Q: The target is a polymerase beta nucleotidyltransferase domain-containing protein. Target sequence: MNAVNLVRIKKIDDELIDYIARLVTEVIAPEKIIVFGSYAYGTPGKESDIDILVIVKESSLPRYKRSIPLYKELSGILIPKDLLVYTEDEIDEWSEVPQSFITTICKKGRVIYEKDKA
Starting binder, the first parent sequence: MLEEIFKTFEKAVRKAEKLDEDKSIVVENIIAKLRKLVYDAGDESDDEFFKDIMRLLEAILELDDDTDDEDMQKIQDRFEELKARRRRRRQ

In silico complex, binder last:
């Protein structure tokens, strides 16, 4: 076990976000990855947490379990994280709820990965 | 109120450490985000926000290895609802 895999990061930047997107694609088959929260909507350079929505085509797991492999893969990054994994159907379902948290993420969030561009 | 919240956070961390690995990972990440929300709120937030935090922490304290997927999902959902209510009020 390599204890030096722990990363202490003072600032969240595009390089870290791209690295995280790459790790996420290695663990799960995302259709899209969206960054939300303070990095996407807030003041650049002062953020101290990471908020990511991963959209997958389908899943047989309860939502809270879908993110467990992601938390494990990203455990070396010590910044507080909120990693959400939703299916496309769940995204469509929430789109019918005005001002929902999920709809806001999809509207205002920053898309950092999209499978269709392959 | 804040002293009670901090004591409850300490209990919640100890509870999370005793859960099975999968549950522990989920709960520990929720606790870390809740702690961040409390620190960011400082003295400016209202009693309802802190009561919501306390209710969620108390729900975490009731978890054990026999907690089923439905109840685990409720914890995650309550956390996301708390964040959504907080964001709407601040915008």
């Amino acid at each position: 076990m390599n204890a030096v895999n722990l990363v202490r990061i003072k600032k969240i930047d595009d390089e870290l976000i791209d690295y995280i997107a790459r790790l996420v694609t290695e663990v799960i088959a995302p259709e899209k990855i969206i960054v939300f929260g303070s990095y996407a909507y807030g003041t650049p350079g002062k953020e101290s947490d990471i908020d990511i929505l991963v959209i997958v085509k389908e899943s047989s797991l309860p939502r809270y379990k879908r993110s467990i492999p992601l938390y494990k893969e990203l455990s070396g990054i010590l910044i507080p994280k909120d990693l959400l994994v939703y299916t496309e159907d769940e995204i469509d379902e929430w789109s019918e709820v005005p001002q929902s948290f999920i709809t806001t993420i999809c509207k205002k969030g920053r898309v950092i990965y999209e499978k269709d561009k392959a | 109120m804040l002293e009670e919240i901090f004591k409850t956070f300490e209990k919640a961390v100890r509870k999370a450490e005793k859960l099975d690995e999968d549950k522990s990972i989920v709960v520990e990440n929720i606790i870390a985000k809740l702690r961040k929300l409390v620190y960011d709120a400082g003295d400016e937030s209202d009693d309802e926000f802190f009561k919501d935090i306390m209710r969620l922490l108390e729900a975490i304290l009731e978890l054990d290895d026999d907690t089923d997927d439905e109840d685990m999902q409720k914890i995650q959902d309550r956390f996301e609802e708390l964040k959504a209510r907080r964001r709407r009020r601040r915008q």
Structures and binding effects here are all inferred by computation, not observed in any experiment. What happens with A32F plus K33N, both in the binder's helix 2?

A: Together, A32F and K33N are predicted to be beneficial, so both carry forward into the parent sequence. Ala32 makes no steady contact with the target, whereas Phe32 rests against the target's Leu78, Ile79 and Pro80. Lys33 gives up salt bridges with the target's Asp49 and Asp51; Asn33 stays against Pro80 and its side chain hydrogen-bonds to the backbone of Lys81. A likely reason is that a large aromatic ring covers a greasy patch that alanine is too small to fill.

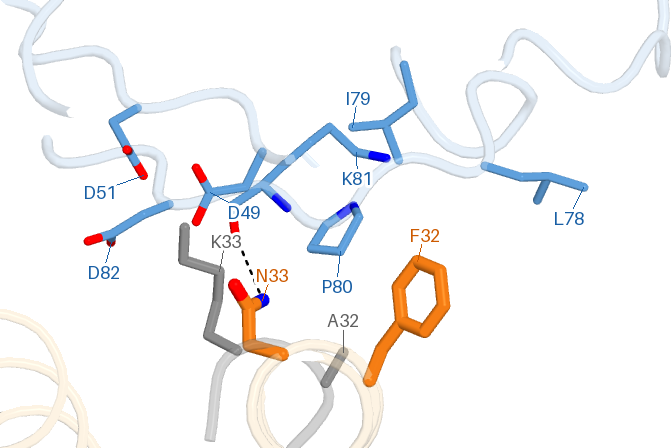
Close-up of K33N and A32F near the target's Asp49, Asp51, Leu78, Ile79, Pro80, Lys81 and Asp82; old side chains are gray, new ones orange and target residues blue. These views use one predicted model apiece and draw its polar contacts as dashes; the description keeps to bonds found in a majority of the models.

Q: Next come D22T in helix 2 and D69R in helix 4. How does that design fare?

A: D22T with D69R scores far below the parent sequence, which stays unchanged. In the parent, Asp22 lies against the target's Ile68, while Asp69 touches Pro62, hydrogen-bonds to Tyr64 and forms a salt bridge with Lys65. With both swaps, the model no longer places the binder reliably, so there are no new contacts to interpret. One plausible factor is charge: Arg69 would bring a positive group towards the target's positive Lys65.

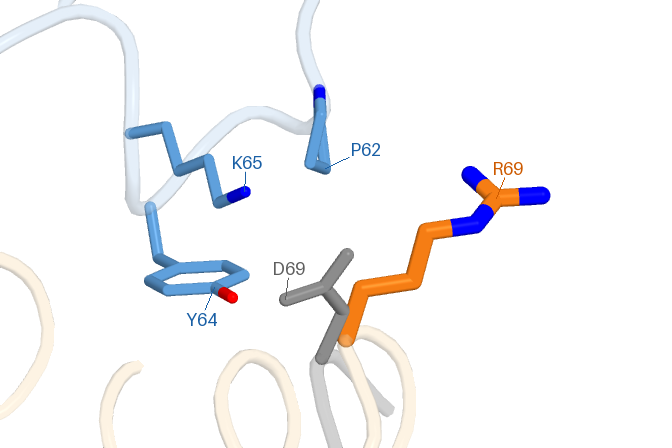
Close-up of D69R with the target's Pro62, Tyr64 and Lys65.

Q: What about I25L in helix 2 with Q76N in helix 4?

A: The I25L and Q76N design is expected to be a much weaker binder, and neither swap is kept. Ile25 touches the target's Ile68, Tyr71 and Lys72; Leu25 keeps the last two but loses Ile68. Asn76 still contacts Tyr64, as Gln76 does. Nearby, the binder's Phe32 loses Leu78 and Ile79. Perhaps leucine's different shape fits this greasy spot less well, though the pair is not separated.

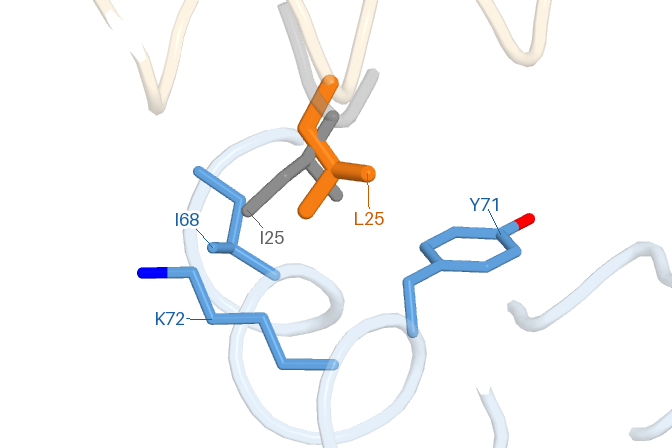
Close-up of I25L with the target's Ile68, Tyr71 and Lys72.

Q: Now V26L and K36H, both in helix 2. What is the effect?

A: V26L plus K36H comes out ahead in the prediction, and both swaps join the parent sequence. Val26 sits on the target's Tyr64 and Ile68; Leu26 sits on Tyr64 and Tyr71 instead. At position 36, lysine and histidine both rest on Pro80. The longer leucine may suit the two tyrosines better, but the gain belongs to the pair.

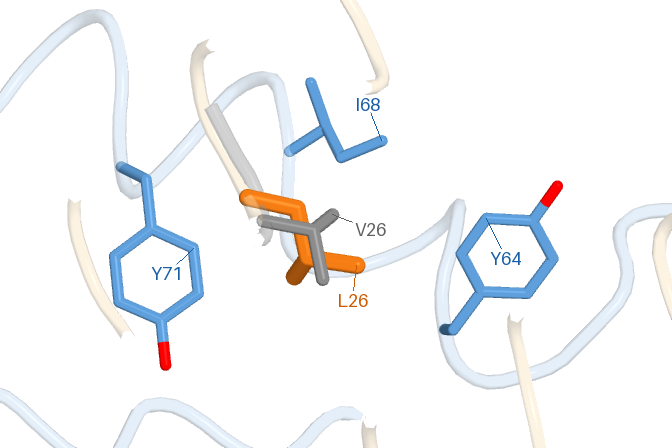
Close-up of V26L with the target's Tyr64, Ile68 and Tyr71.

Q: K23P in helix 2 and F79Y in helix 4 follow. Does this design improve on the parent sequence?

A: No: K23P with F79Y is predicted to be strongly deleterious, and the parent sequence stands. Position 23 has no steady target contact before or after. Phe79 only grazes the target's Lys81 and Asp82, while Tyr79 hydrogen-bonds to Asp82. Elsewhere, the binder's Ile25 loses Tyr71. Proline tends to disrupt helices, so damage to helix 2 is a reasonable suspicion despite the added hydrogen bond.

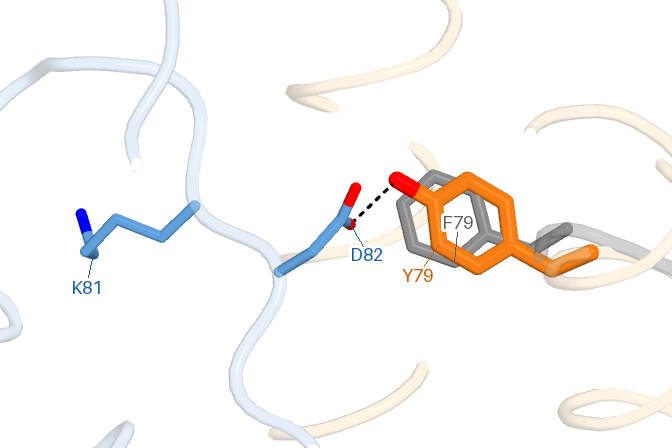
Close-up of F79Y with the target's Lys81 and Asp82.

Q: Staying in helix 4, what do Q76E and E80L do?

A: Predicted affinity decreases with Q76E and E80L, so neither is adopted. Glu76 still touches the target's Tyr64, as Gln76 does. Glu80 lies on Leu84 with its negative charge close to Asp82; Leu80 keeps Leu84 and removes that repulsion. The binder's Lys83 even gains a salt bridge with Asp82. These contacts do not explain the drop.

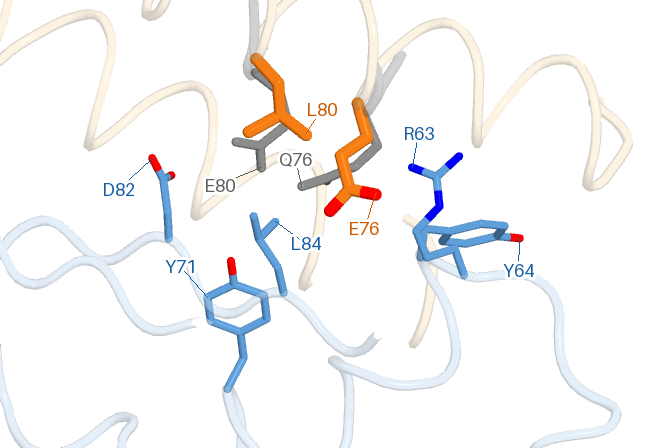
Close-up of E80L and Q76E with the target's Arg63, Tyr64, Tyr71, Asp82 and Leu84.

Q: E80L returns, this time with Y39D in helix 2. How does it compare?

A: Y39D with E80L scores below the parent sequence, which is retained. Residue 39 has no steady contact with the target in either form. Leu80 now touches the target's Asp82, Leu84 and Phe101, but the binder's Arg87 loses its salt bridge with Asp82. A greasy leucine beside a charged aspartate may be a poor match. E80L is now in two weaker designs, each with a different partner.

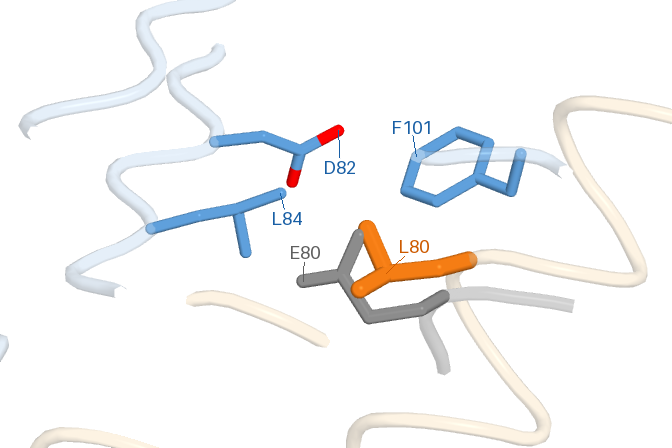
Close-up of E80L with the target's Asp82, Leu84 and Phe101.

Q: What is predicted for D22E in helix 2 and K51R in helix 3?

A: D22E with K51R is predicted to be neutral, so the parent sequence is left as it was. Both Asp22 and Glu22 rest on the target's Ile68, and Glu22 adds a salt bridge with Lys65. Residue 51 makes no steady target contact either way. The extra salt bridge may add little because the binder's Asp69 already pairs with Lys65.

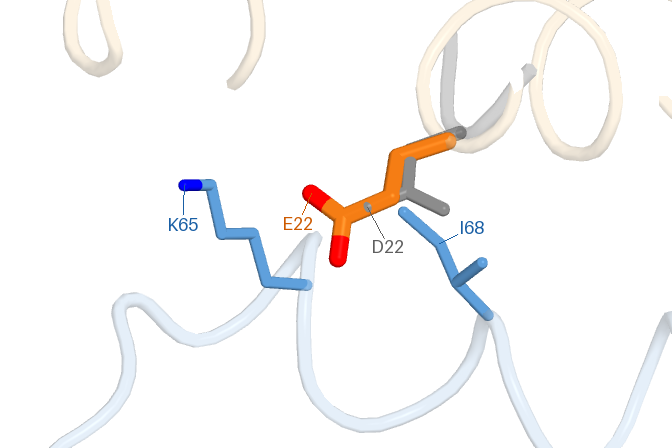
Close-up of D22E with the target's Lys65 and Ile68.

Q: And E80N with R90N, both in helix 4?

A: E80N and R90N leave predicted affinity about level, and neither is carried forward. Asn80 keeps Glu80's contact with the target's Leu84, adds Phe101 and no longer sets a negative charge near Asp82. Arg90 only grazes Lys46, and Asn90 has no steady contact. The binder's Arg87 loses its salt bridge with Asp82, which might offset the relief at position 80.

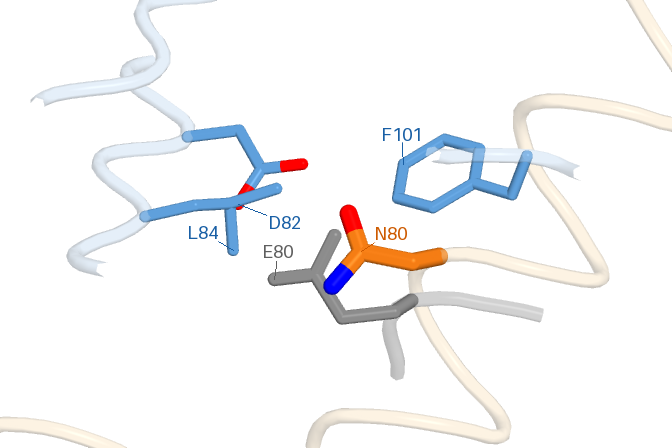
Close-up of E80N with the target's Asp82, Leu84 and Phe101.

Q: D22E is tried again, now alongside L26Y in the same helix. What changes?

A: This design, D22E plus L26Y, is expected to be a weaker binder than the parent sequence, so both swaps are dropped. Glu22 again pairs with the target's Lys65. Tyr26 touches Tyr64, Ile68 and Tyr71, one residue more than Leu26 reaches, yet the binder's Ile25 loses Tyr71 and its Gln73 loses Tyr64. Since D22E is in the neutral design with K51R, suspicion falls on L26Y; the bulkier ring may crowd its neighbours.

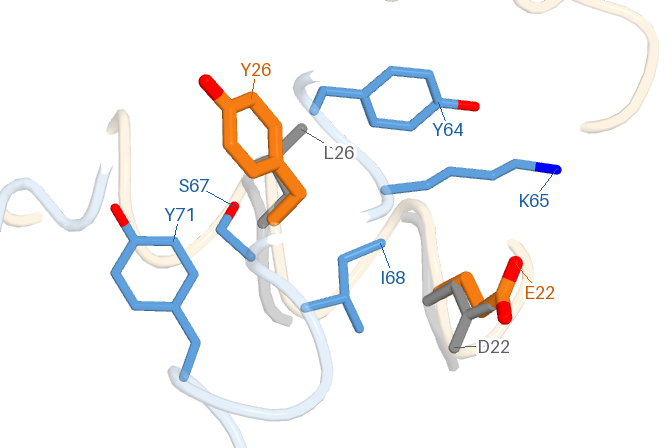
Close-up of L26Y and D22E with the target's Tyr64, Lys65, Ser67, Ile68 and Tyr71.

Q: How about N29R in helix 2 with K83S in helix 4?

A: N29R and K83S come out far behind in the prediction, leaving the parent sequence in place. Asn29 touches and hydrogen-bonds to the target's Tyr71, and its side chain also bonds to the backbone of Lys81. Arg29 keeps only the touch on Tyr71 and sits near the like-charged Lys81. Ser83 loses Lys83's salt bridges with Asp49 and Asp51. Less favourable charge pairing at both positions is the likely reason, with the shares unknown.

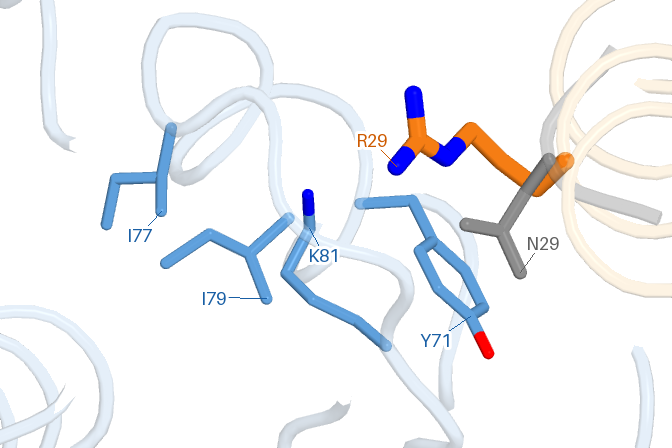
Close-up of N29R with the target's Tyr71, Ile77, Ile79 and Lys81.

Q: Now D69S and K83R, both in helix 4. Where does this design land?

A: D69S with K83R scores far below the parent sequence and is not kept. Arg83 preserves the salt bridges with the target's Asp49 and Asp51. Ser69 still touches Pro62 and Tyr64 but loses the hydrogen bond to Tyr64 and the salt bridge with Lys65. The contacts point towards the missing negative charge at 69, without isolating it.

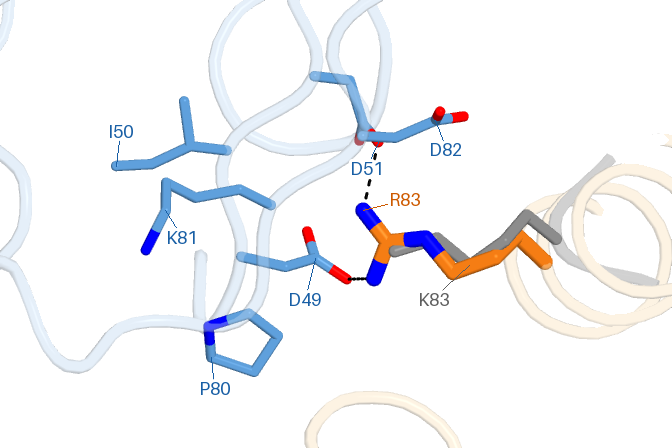
Close-up of K83R with the target's Asp49, Ile50, Asp51, Pro80, Lys81 and Asp82.

Q: What does D69Y do when paired with R90K, again in helix 4?

A: D69Y and R90K are predicted to be deleterious, so Asp69 and Arg90 remain. Tyr69 holds on to the target's Pro62 and Tyr64 but makes neither the hydrogen bond to Tyr64 nor the salt bridge with Lys65. The binder's Asp22 picks up a salt bridge with Lys65, while Ile25 loses Tyr71. Arg90's faint contact with Lys46 disappears. An aromatic ring probably cannot replace the negative charge facing Lys65.

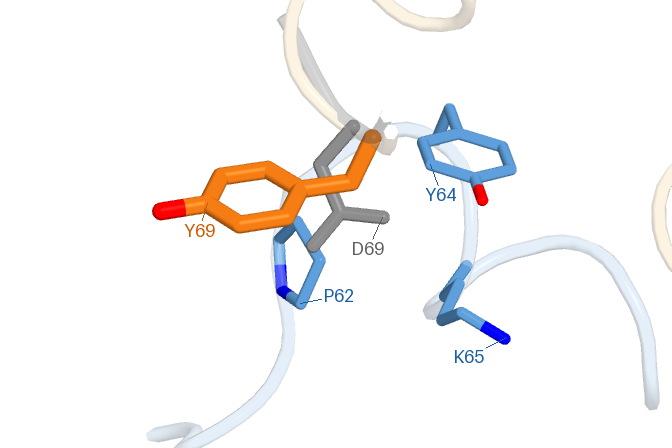
Close-up of D69Y with the target's Pro62, Tyr64 and Lys65.

Q: And D69Q, with Q91E in the loop at the binder's end?

A: Predicted affinity falls with D69Q and Q91E, and the parent sequence stays put. Gln69 touches only the target's Tyr64, losing Pro62, the hydrogen bond and the salt bridge with Lys65. Gln91 merely grazes Tyr41, and Glu91 has no steady contact. Glutamine is polar but uncharged, which may be why it does not make up for aspartate.

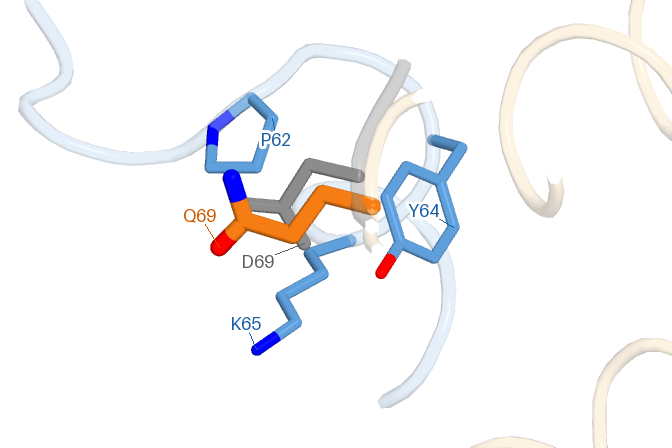
Close-up of D69Q with the target's Pro62, Tyr64 and Lys65.

Q: K83M and R87Y alter two positive residues in helix 4. What is the result?

A: K83M with R87Y is expected to be a far weaker binder, and neither enters the parent sequence. Lys83 forms salt bridges with the target's Asp49 and Asp51; Met83 only brushes that area. Arg87 touches Phe36 and pairs with Asp51 and Asp82. Tyr87 gains Gly37 and Phe101 and hydrogen-bonds to Asp51, but carries no charge. Losing positive charge opposite these aspartates plausibly outweighs the added aromatic contact.

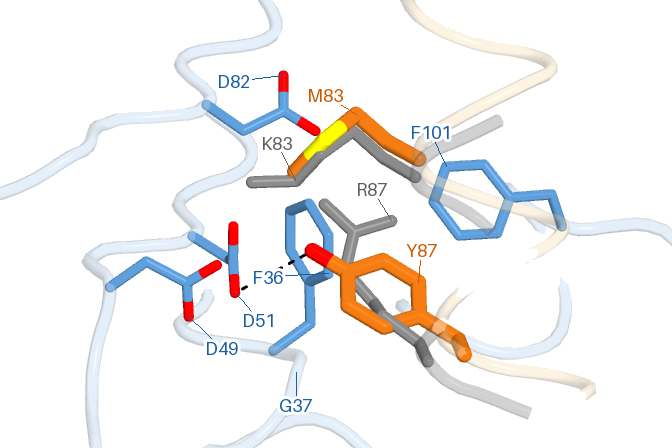
Close-up of R87Y and K83M with the target's Phe36, Gly37, Asp49, Asp51, Asp82 and Phe101.

Q: Back in helix 2, how do D22H and I25T perform together?

A: The D22H and I25T design comes out well behind the parent sequence, so it is set aside. His22 has only faint contact with the target's Lys65, Ile68 and Lys72, where Asp22 rests firmly on Ile68. Thr25 keeps Ile68 but loses Tyr71 and Lys72. Threonine is smaller and more polar than isoleucine, which may leave this greasy contact underfilled.

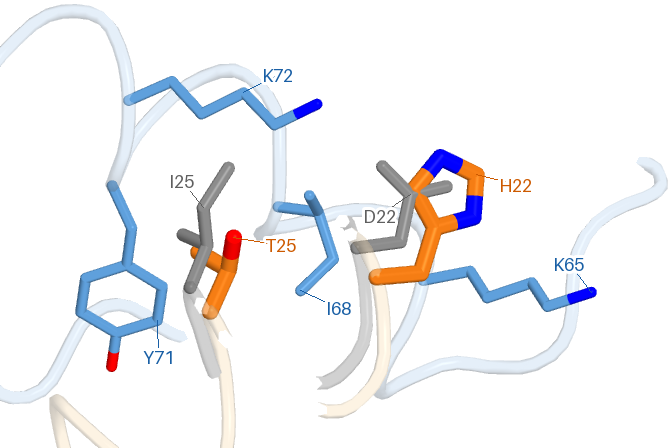
Close-up of I25T and D22H with the target's Lys65, Ile68, Tyr71 and Lys72.

Q: What about E21K in helix 2 with F79Y in helix 4?

A: E21K plus F79Y is predicted to be strongly deleterious, and the parent sequence does not change. Glu21 forms a salt bridge with the target's Lys72; Lys21 puts like charge there instead, a probable source of repulsion. Tyr79 again hydrogen-bonds to Asp82. F79Y is in two much weaker designs, so it cannot be cleared, though each has a suspect partner.

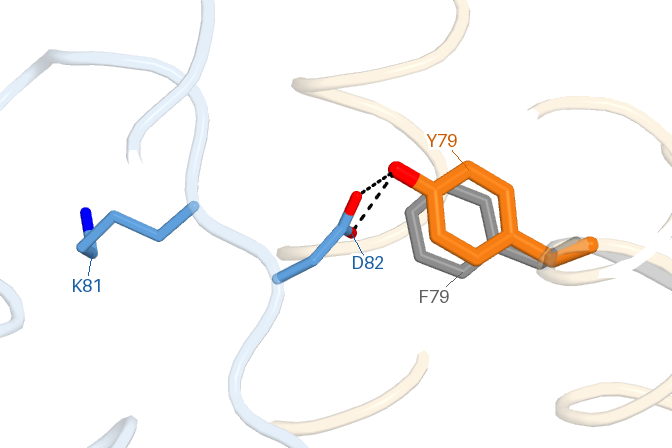
Close-up of F79Y with the target's Lys81 and Asp82.

Q: Which sequence is the overall best, and how does it differ from the start?

A: The best is the parent sequence carrying V26L, A32F, K33N and K36H. It is predicted to bind far better than the starting design, with a confidently modelled interface.
Final sequence: MLEEIFKTFEKAVRKAEKLDEDKSILVENIIFNLRHLVYDAGDESDDEFFKDIMRLLEAILELDDDTDDEDMQKIQDRFEELKARRRRRRQ

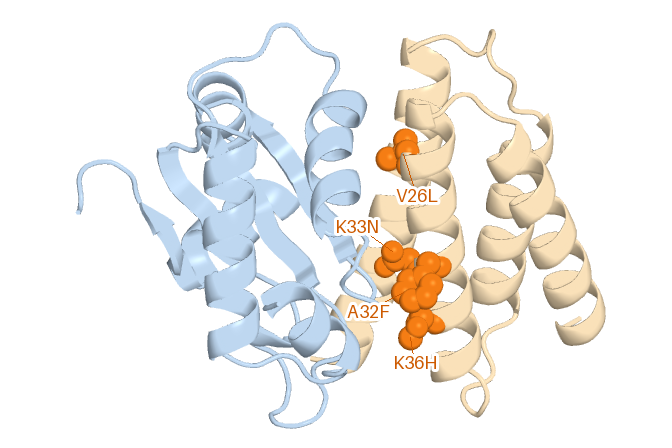
The whole final complex, with the target pale blue, the binder pale orange and the side chains that differ from the start shown as orange spheres.

Q: What, then, does this target want from a binder?

A: The predictions favor two helices with different jobs. Helix 2 supplies mostly greasy contact: Ile25 and Leu26 against the target's Ile68, Tyr64 and Tyr71, and Phe32 against Leu78, Ile79 and Pro80. Leucine or threonine at 25 and tyrosine at 26 appear only in weaker designs. Asn29 and Asn33 add side-chain hydrogen bonds to the backbone of Lys81, and Glu21 answers Lys72. At 22, glutamate seems as acceptable as aspartate.

Helix 4 supplies charge. Asp69 faces Lys65, and arginine, serine, tyrosine and glutamine there all accompany losses. Lys83 and Arg87 face the acidic Asp49, Asp51 and Asp82, so positive side chains look preferable; whether arginine could serve at 83 is unresolved. Position 80 appears to tolerate asparagine better than leucine.

The things to avoid are positive charge near Lys65, Lys72 or Lys81, loss of positive charge opposite the aspartates, and proline within helix 2. Every design here combines two swaps, so these remain leanings, not isolated effects.